# Changing a nanobody against a Pseudonocardiaceae nucleoid-associated protein

The target was a nucleoid-associated protein from Pseudonocardiaceae.

Target sequence: MRDRQQRLEHMKRTFEEQSAKAGDVQRAMRELRGQGRSPDGAVTVTAAPSGAVVDLQLTEEALRRTPSALRADILSAIQMATQNATQLLDDAVGPITGNRLERIKQGLRHRDPAQEPGDG

Starting nanobody, numbered sequentially along the chain: EVQLVESGGGVVQPGGSLRLSCAASGFTLSNRVNYWYRQAAGIERELIAAILSPTVTLYVDSVKGRFTISRDNSENTMYLQMNSLRAEDTGLYYCATQNQLSPNPSPAYWGQGTLVTVSS

Computed backbone of the complex, before any changes:
Amino acid sequence: MRDRQQRLEHMKRTFEEQSAKAGDVQRAMRELRGQGRSPDGAVTVTAAPSGAVVDLQLTEEALRRTPSALRADILSAIQMATQNATQLLDDAVGPITGNRLERIKQGLRHRDPAQEPGDG
Amino acid sequence: EVQLVESGGGVVQPGGSLRLSCAASGFTLSNRVNYWYRQAAGIERELIAAILSPTVTLYVDSVKGRFTISRDNSENTMYLQMNSLRAEDTGLYYCATQNQLSPNPSPAYWGQGTLVTVSS
Repeated sequence: MRDRQQRLEHMKRTFEEQSAKAGDVQRAMRELRGQGRSPDGAVTVTAAPSGAVVDLQLTEEALRRTPSALRADILSAIQMATQNATQLLDDAVGPITGNRLERIKQGLRHRDPAQEPGDG
Repeated sequence: EVQLVESGGGVVQPGGSLRLSCAASGFTLSNRVNYWYRQAAGIERELIAAILSPTVTLYVDSVKGRFTISRDNSENTMYLQMNSLRAEDTGLYYCATQNQLSPNPSPAYWGQGTLVTVSS
């Protein structure tokens, strides 16, 4: 009797924790943005991790390109923006929602700030 | 020059509160993803809280409900309100930031850290 009660309370707690984490991820997916930019800066795209494009900025220089060249730049910028948004999502929510031991192992790759003069 | 400066660390009893500040200069916090990390002795730095957008904040489970991350855009300063402090919260607390254009959005800039000691 008591052991069944303990298992039920544990399962409820685990479900509630997973539901709260899913809510955090859903909010991050809705709000987080990544940006992609063509090499000359003529095209800038802002996208959500889902791939939804939420902004497209073109310079006058972009409008001087052929339709084929402009299309290629835009598609490349969309892919980059989506990839950046996805990476931001993964980096932000992974430590918060994932296995704590795995996050400690991942932290081995981060440098101590006192030891972080960048390599140019 | 880009600089992040933490302040507000100190010695506090269990159950007490502290408010950490992270003042930014040389760039604007509001157009970046902003983080608080902590590092206890002998352990890798861990992410504890993040601001991903004006409406999205994320926390690791160990601080959720006790800590609140916030940002004052007019002062270009980020805060961490820490309530109900526990001995395991002892450590160096770092603020960190990055922008949305990074194809690898690990934090690019770090402060020097401010020490929080929770002891009876």

All structures and binding outcomes were computed predictions, not laboratory measurements.

## L58G

Against the target, the L58G mutant was predicted to perform worse than the baseline, meaning the best design so far, here the starting nanobody. In CDR2, L58 had rested against target D24, V93 and I96. With glycine, the binder could not be placed reliably, suggesting that this largely hydrophobic patch needed a side chain to cover it.

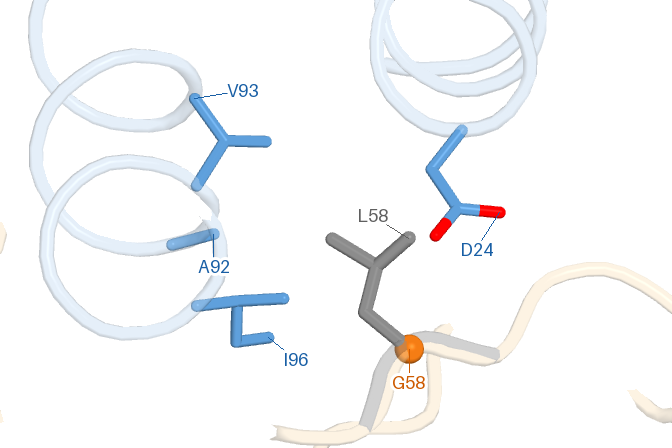
L58G near target D24, A92, V93 and I96, with the old side chain gray, the new residue orange and the target's residues blue. Dashes in these pictures mark polar contacts in a single prediction; the text goes by what most predictions agree on, which may be fewer bonds.

## T55H

Predicted binding to the target was reduced after T55H. In CDR2, T55 had only grazed target E31, yet the mutant had no dependable binding geometry. The bulkier histidine ring may have fitted poorly beside that glutamate.

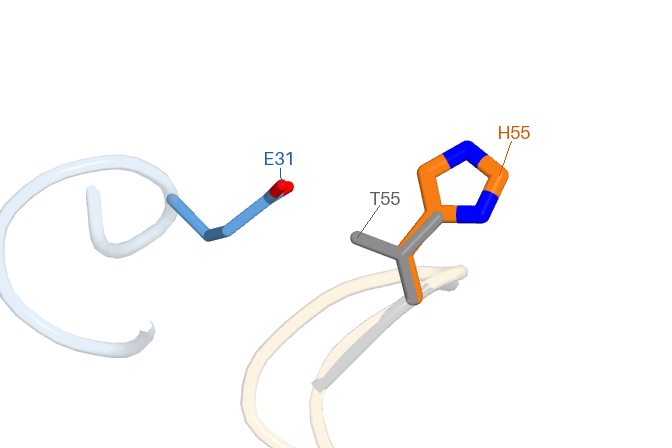
T55H beside target E31.

## Q100E and S102R

For binding to the target, Q100E with S102R was predicted to be detrimental. In CDR3, Q100 had made no lasting contact, and S102 had just brushed target N84. The mutant's placement was uncertain, and these sparse contacts did not reveal whether either new charge was responsible.

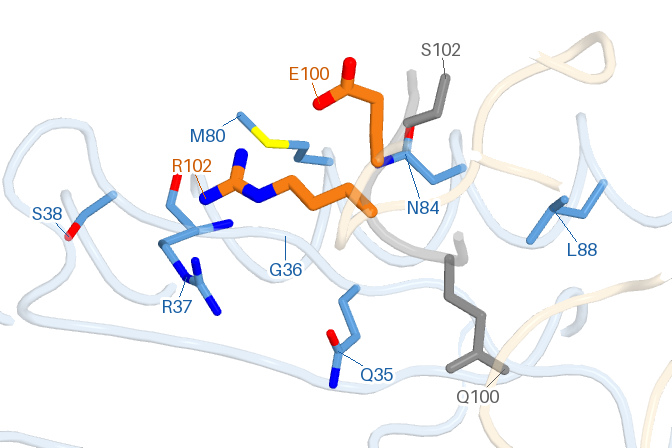
Q100E and S102R near target Q35, R37, M80 and N84.

## L58I

The L58I form was expected to perform worse against the target than the baseline. Leucine's packing with target D24, V93 and I96 gave way to an unresolved interface. Isoleucine is similarly hydrophobic but branches nearer the backbone, so shape probably mattered here.

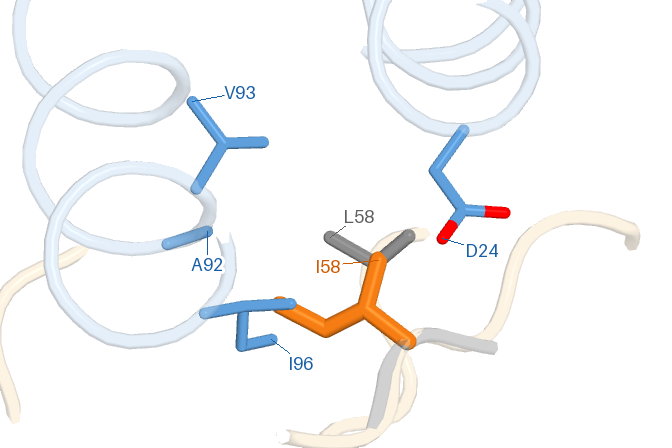
L58I near target D24, A92, V93 and I96.

## Y59L

After Y59L, modelled binding was reduced. The CDR2 tyrosine had made only glancing contact with target I96, and the leucine mutant found no convincing orientation. So small a contact did not explain the decline.

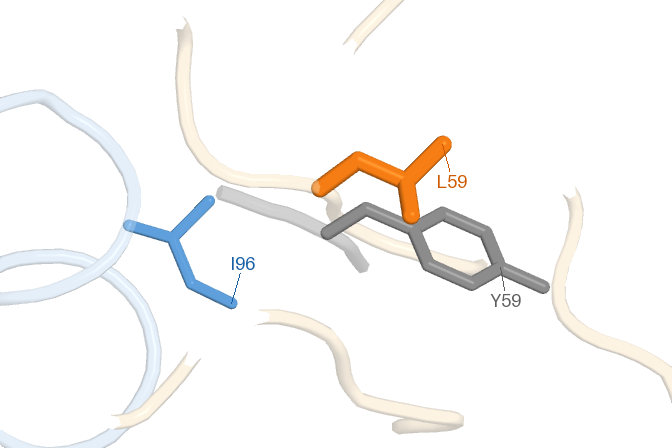
Y59L beside target I96.

## L52I and L101F

Together, L52I and L101F were predicted to benefit binding, and both entered the baseline. In CDR2, I52 kept leucine's contact with target L32 but lost target A92, while framework L47 lost target I96. In CDR3, L101 had lacked a steady partner, whereas F101 lay against target Q35, R37 and T44.

A flat aromatic ring can cover the nonpolar portions of such polar strand residues. That plausibly drove the gain, although neither change was tried alone.

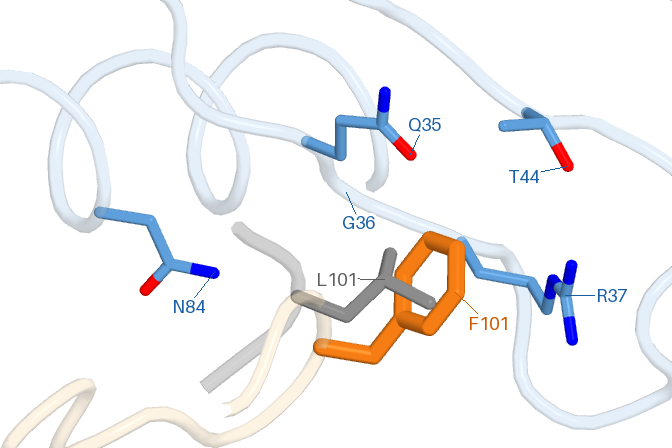
L101F near target Q35, G36, R37, T44 and N84.

## L58F

Against the target, the L58F form was predicted to perform far worse than the new baseline. L58 had nestled among target D24, A92, V93 and I96, but phenylalanine yielded no trustworthy arrangement. With smaller, differently branched and larger replacements all disfavored, the site appeared closely matched to leucine.

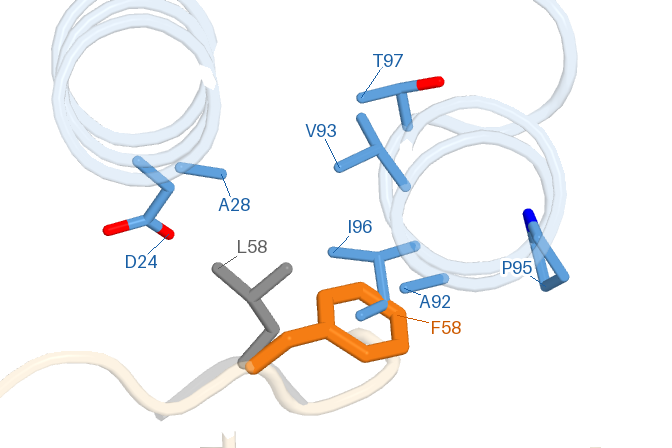
L58F amid target D24, A28, A92, V93 and I96.

## Q98H

Computed binding improved after Q98H, and the change was carried forward. Like glutamine, this CDR3 histidine leaned on target L88. Elsewhere, binder V33 gained contact with target L32, and binder L47 regained target I96. The compact ring may have seated the loop better against the helix.

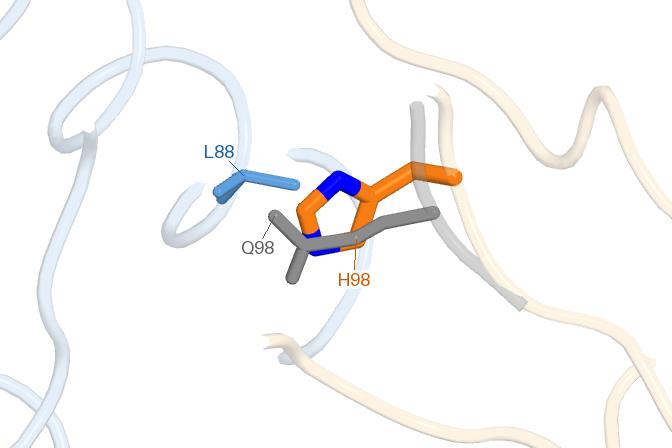
Q98H beside target L88.

## Y59E

For predicted binding, Y59E was roughly neutral and was not kept. Glutamate skimmed target I96 as tyrosine had, although binder L47 lost its packing there. The contacts left unclear why glutamate was tolerated when leucine, on an earlier baseline, was not.

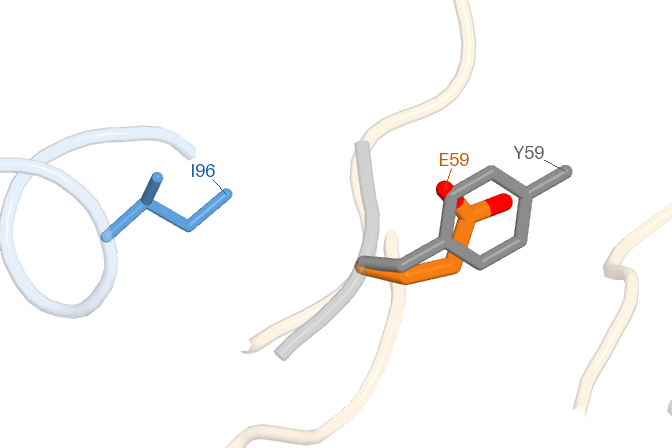
Y59E beside target I96.

## T55M

The T55M form performed worse than the baseline in the predictions. By now T55 formed a hydrogen bond with target E31, whereas methionine found no stable partner. Binder I52 and Q100 gained contacts, while binder V33, S53 and F101 lost some. Alongside T55H, this suggested that a small, hydroxyl-bearing residue suited the position.

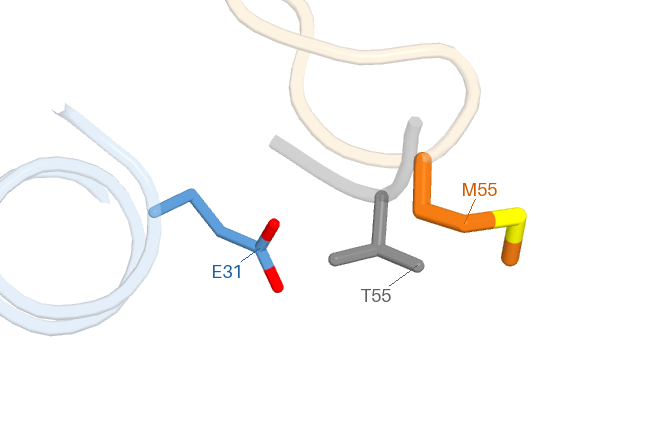
T55M beside target E31.

## N104G

After N104G, predicted binding improved, and this mutant became the baseline. In CDR3, N104 had lightly touched target N84 and Q87, and glycine was similarly peripheral, near target Q87, D91 and Q115.

The new packing and bonding came from its neighbors. Binder F101 gained a backbone hydrogen bond to target N84, and binder P103 settled onto target N84 and L88, although binder P105 loosened from target Q87. Glycine's backbone freedom probably let the loop fit the helix more closely.

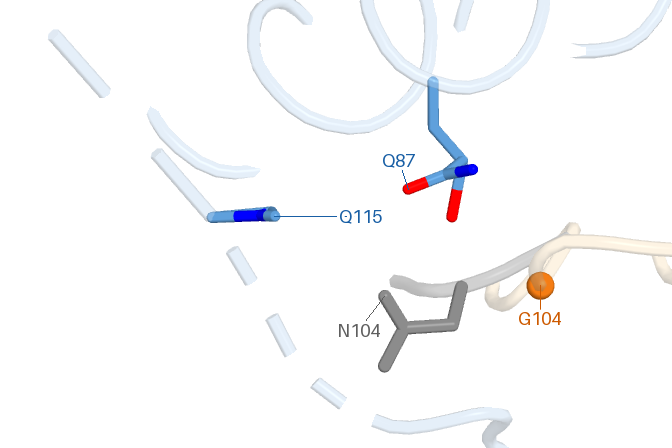
N104G near target Q87 and Q115.

## N31D

For binding to the target, N31D was computed to be about neutral, and the baseline stood. Both CDR1 residues only grazed target Q35, so the added negative charge apparently had little to interact with.

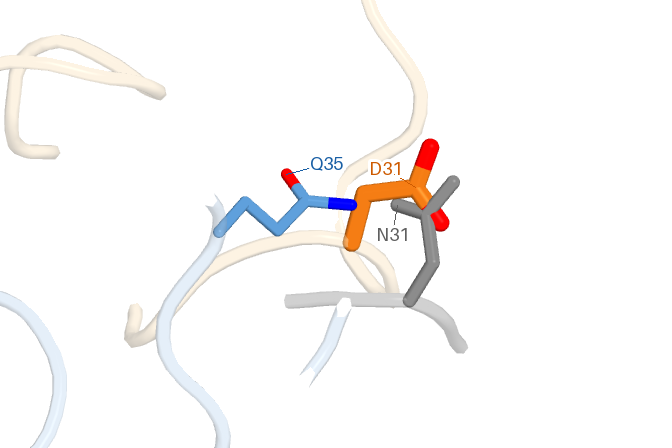
N31D beside target Q35.

## N99D and P105R

The form carrying N99D and P105R, both in CDR3, was predicted to perform on a par with the baseline and was not adopted. Aspartate lost asparagine's hydrogen bond to target D119. Arginine, like proline, scarcely reached target Q87 and D91, forming no salt bridge. Either both changes mattered little or their effects cancelled.

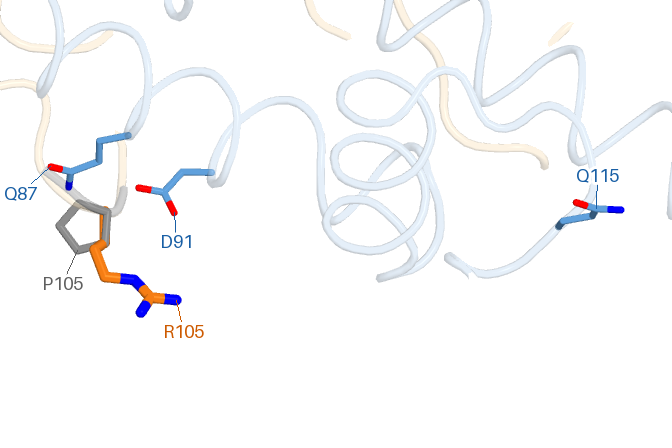
P105R near target Q87, D91 and Q115.

## F101K

Modelled binding was sharply reduced after F101K. Phenylalanine had covered target Q35, G36, R37 and T44 and made a backbone hydrogen bond to target N84. Lysine offered just a backbone hydrogen bond to target R37. The binder shifted, and its P103 lost target N84 and L88.

This single change showed how much rested on position 101. A flexible, charged chain presumably could not replace the ring's broad surface.

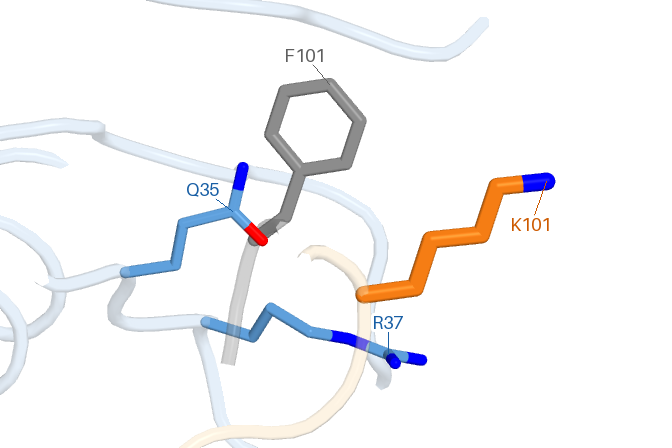
F101K near target Q35 and R37.

## L58G on the later baseline

In this background, L58G was predicted to be strongly detrimental to binding. Leucine's packing with target D24, V93 and I96 dwindled to faint contact with target P95 and I96. The binder moved, its N31 engaging target E31 and R33 while its Y35, L47 and V56 lost contacts. The remodelled CDR3 apparently could not compensate for the missing leucine.

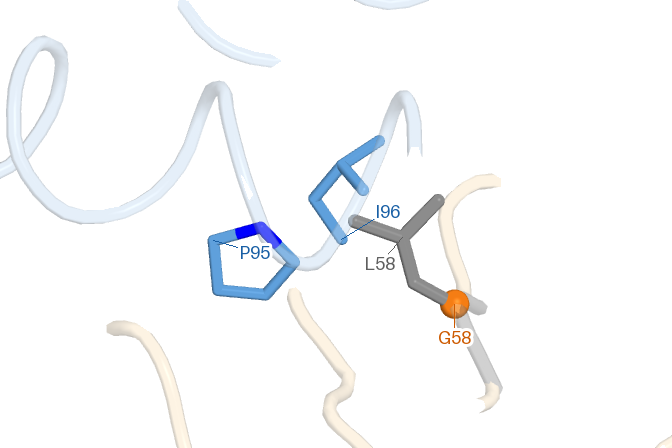
L58G near target P95 and I96.

## A50F and F101N

Against the target, the mutant with A50F and F101N was expected to perform far worse than the baseline. In CDR2, A50 had brushed target I96, whereas F50 pressed against target A92. N101 retained only marginal contact with target Q35 and R37, and the binder shifted, losing contacts at its Y35, L47 and V56. Removing the F101 ring was a likely cause, though A50F could have contributed.

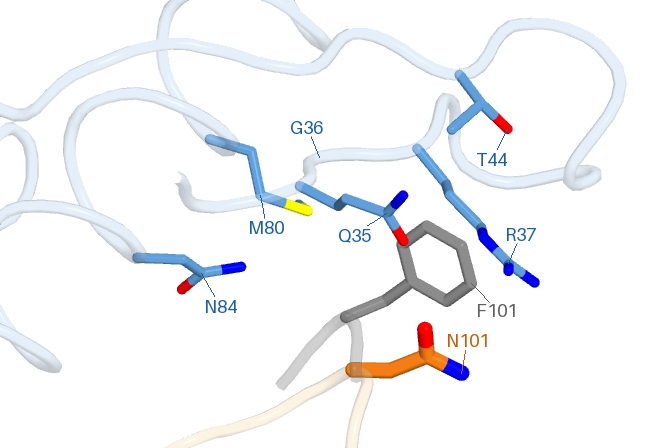
F101N near target Q35, G36, R37, T44 and N84.

## S102L and P105Y

After S102L and P105Y, computed binding fell steeply. Leucine, like serine, hardly met target N84, while tyrosine packed against target Q87, which proline had only skimmed. However, the binder moved: its L47, F101 and P103 lost target I96, T44 and N84, respectively. Added bulk at either CDR3 position may have disturbed the loop's fit.

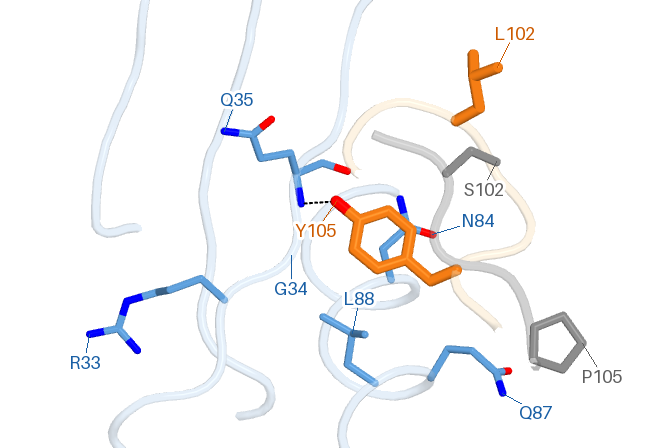
S102L and P105Y near target Q35, N84, Q87 and L88.

## V56A

For binding to the target, V56A was predicted to be essentially neutral, and valine stayed. Alanine preserved this CDR2 position's contacts with target R27 and E31, while binder I52 and L58 gained target A28 and A92, respectively. Valine's extra bulk seemed dispensable.

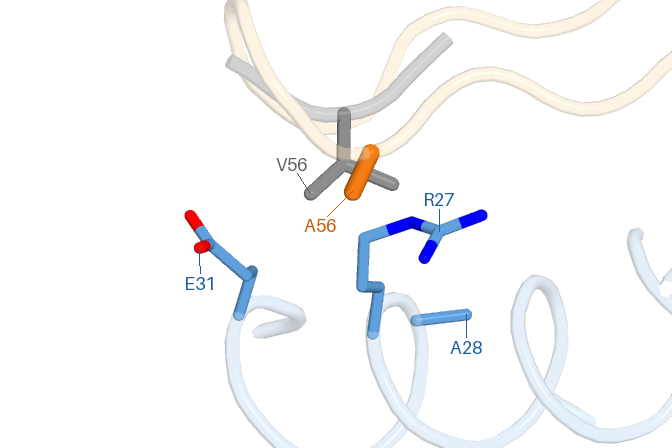
V56A near target R27, A28 and E31.

## H98W and F101Q

The form with H98W and F101Q was predicted to perform far worse than the baseline. H98 had rested on target L88, and F101 on target Q35, G36, R37 and T44, but the mutant could not be positioned with confidence. The result matched the other losses of phenylalanine, although tryptophan's effect could not be separated.

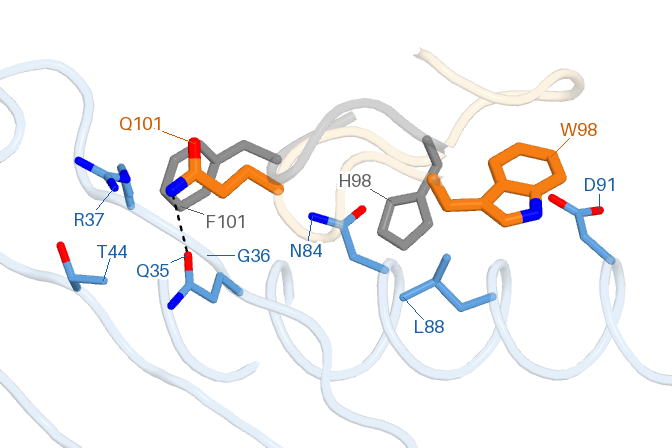
H98W and F101Q near target Q35, R37, T44 and L88.

## The resulting design

The best design carried L52I, Q98H, L101F and N104G. It was predicted to bind far better than the starting nanobody, with a confidently modelled interface.

Final sequence: EVQLVESGGGVVQPGGSLRLSCAASGFTLSNRVNYWYRQAAGIERELIAAIISPTVTLYVDSVKGRFTISRDNSENTMYLQMNSLRAEDTGLYYCATHNQFSPGPSPAYWGQGTLVTVSS

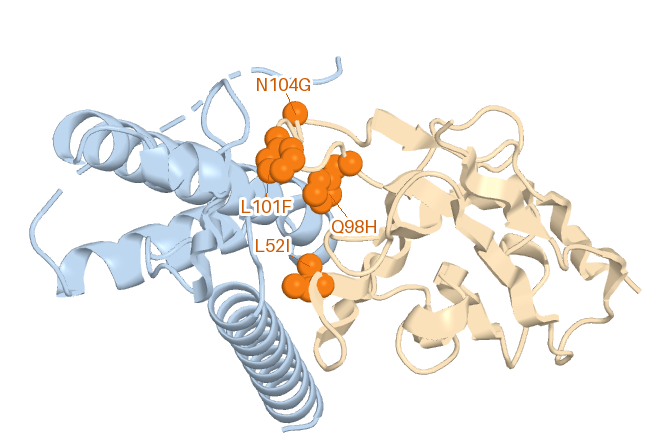
The final complex, with the target pale blue, the binder pale orange and the changed side chains as orange spheres.

## What this target wanted from a binder

The predictions favored two hydrophobic anchors: leucine at binder position 58, against target D24, V93 and I96, and phenylalanine at 101, across target Q35, G36, R37 and T44. They also favored histidine at 98 against target L88, threonine at 55, and glycine at 104, which seemed to help binder P103 reach the helix.

Around these, binder V33 and I52 covered target L32, and framework L47 and V60 covered target I96. Binder D61 and K64 formed salt bridges with target K21 and D24, respectively, though neither was varied.

The predictions argued against replacing either anchor, enlarging residue 55, placing leucine at 59, pairing Q100E with S102R, or adding bulk at 102 and 105 together. A new local contact counted for little when the binder lost its established packing.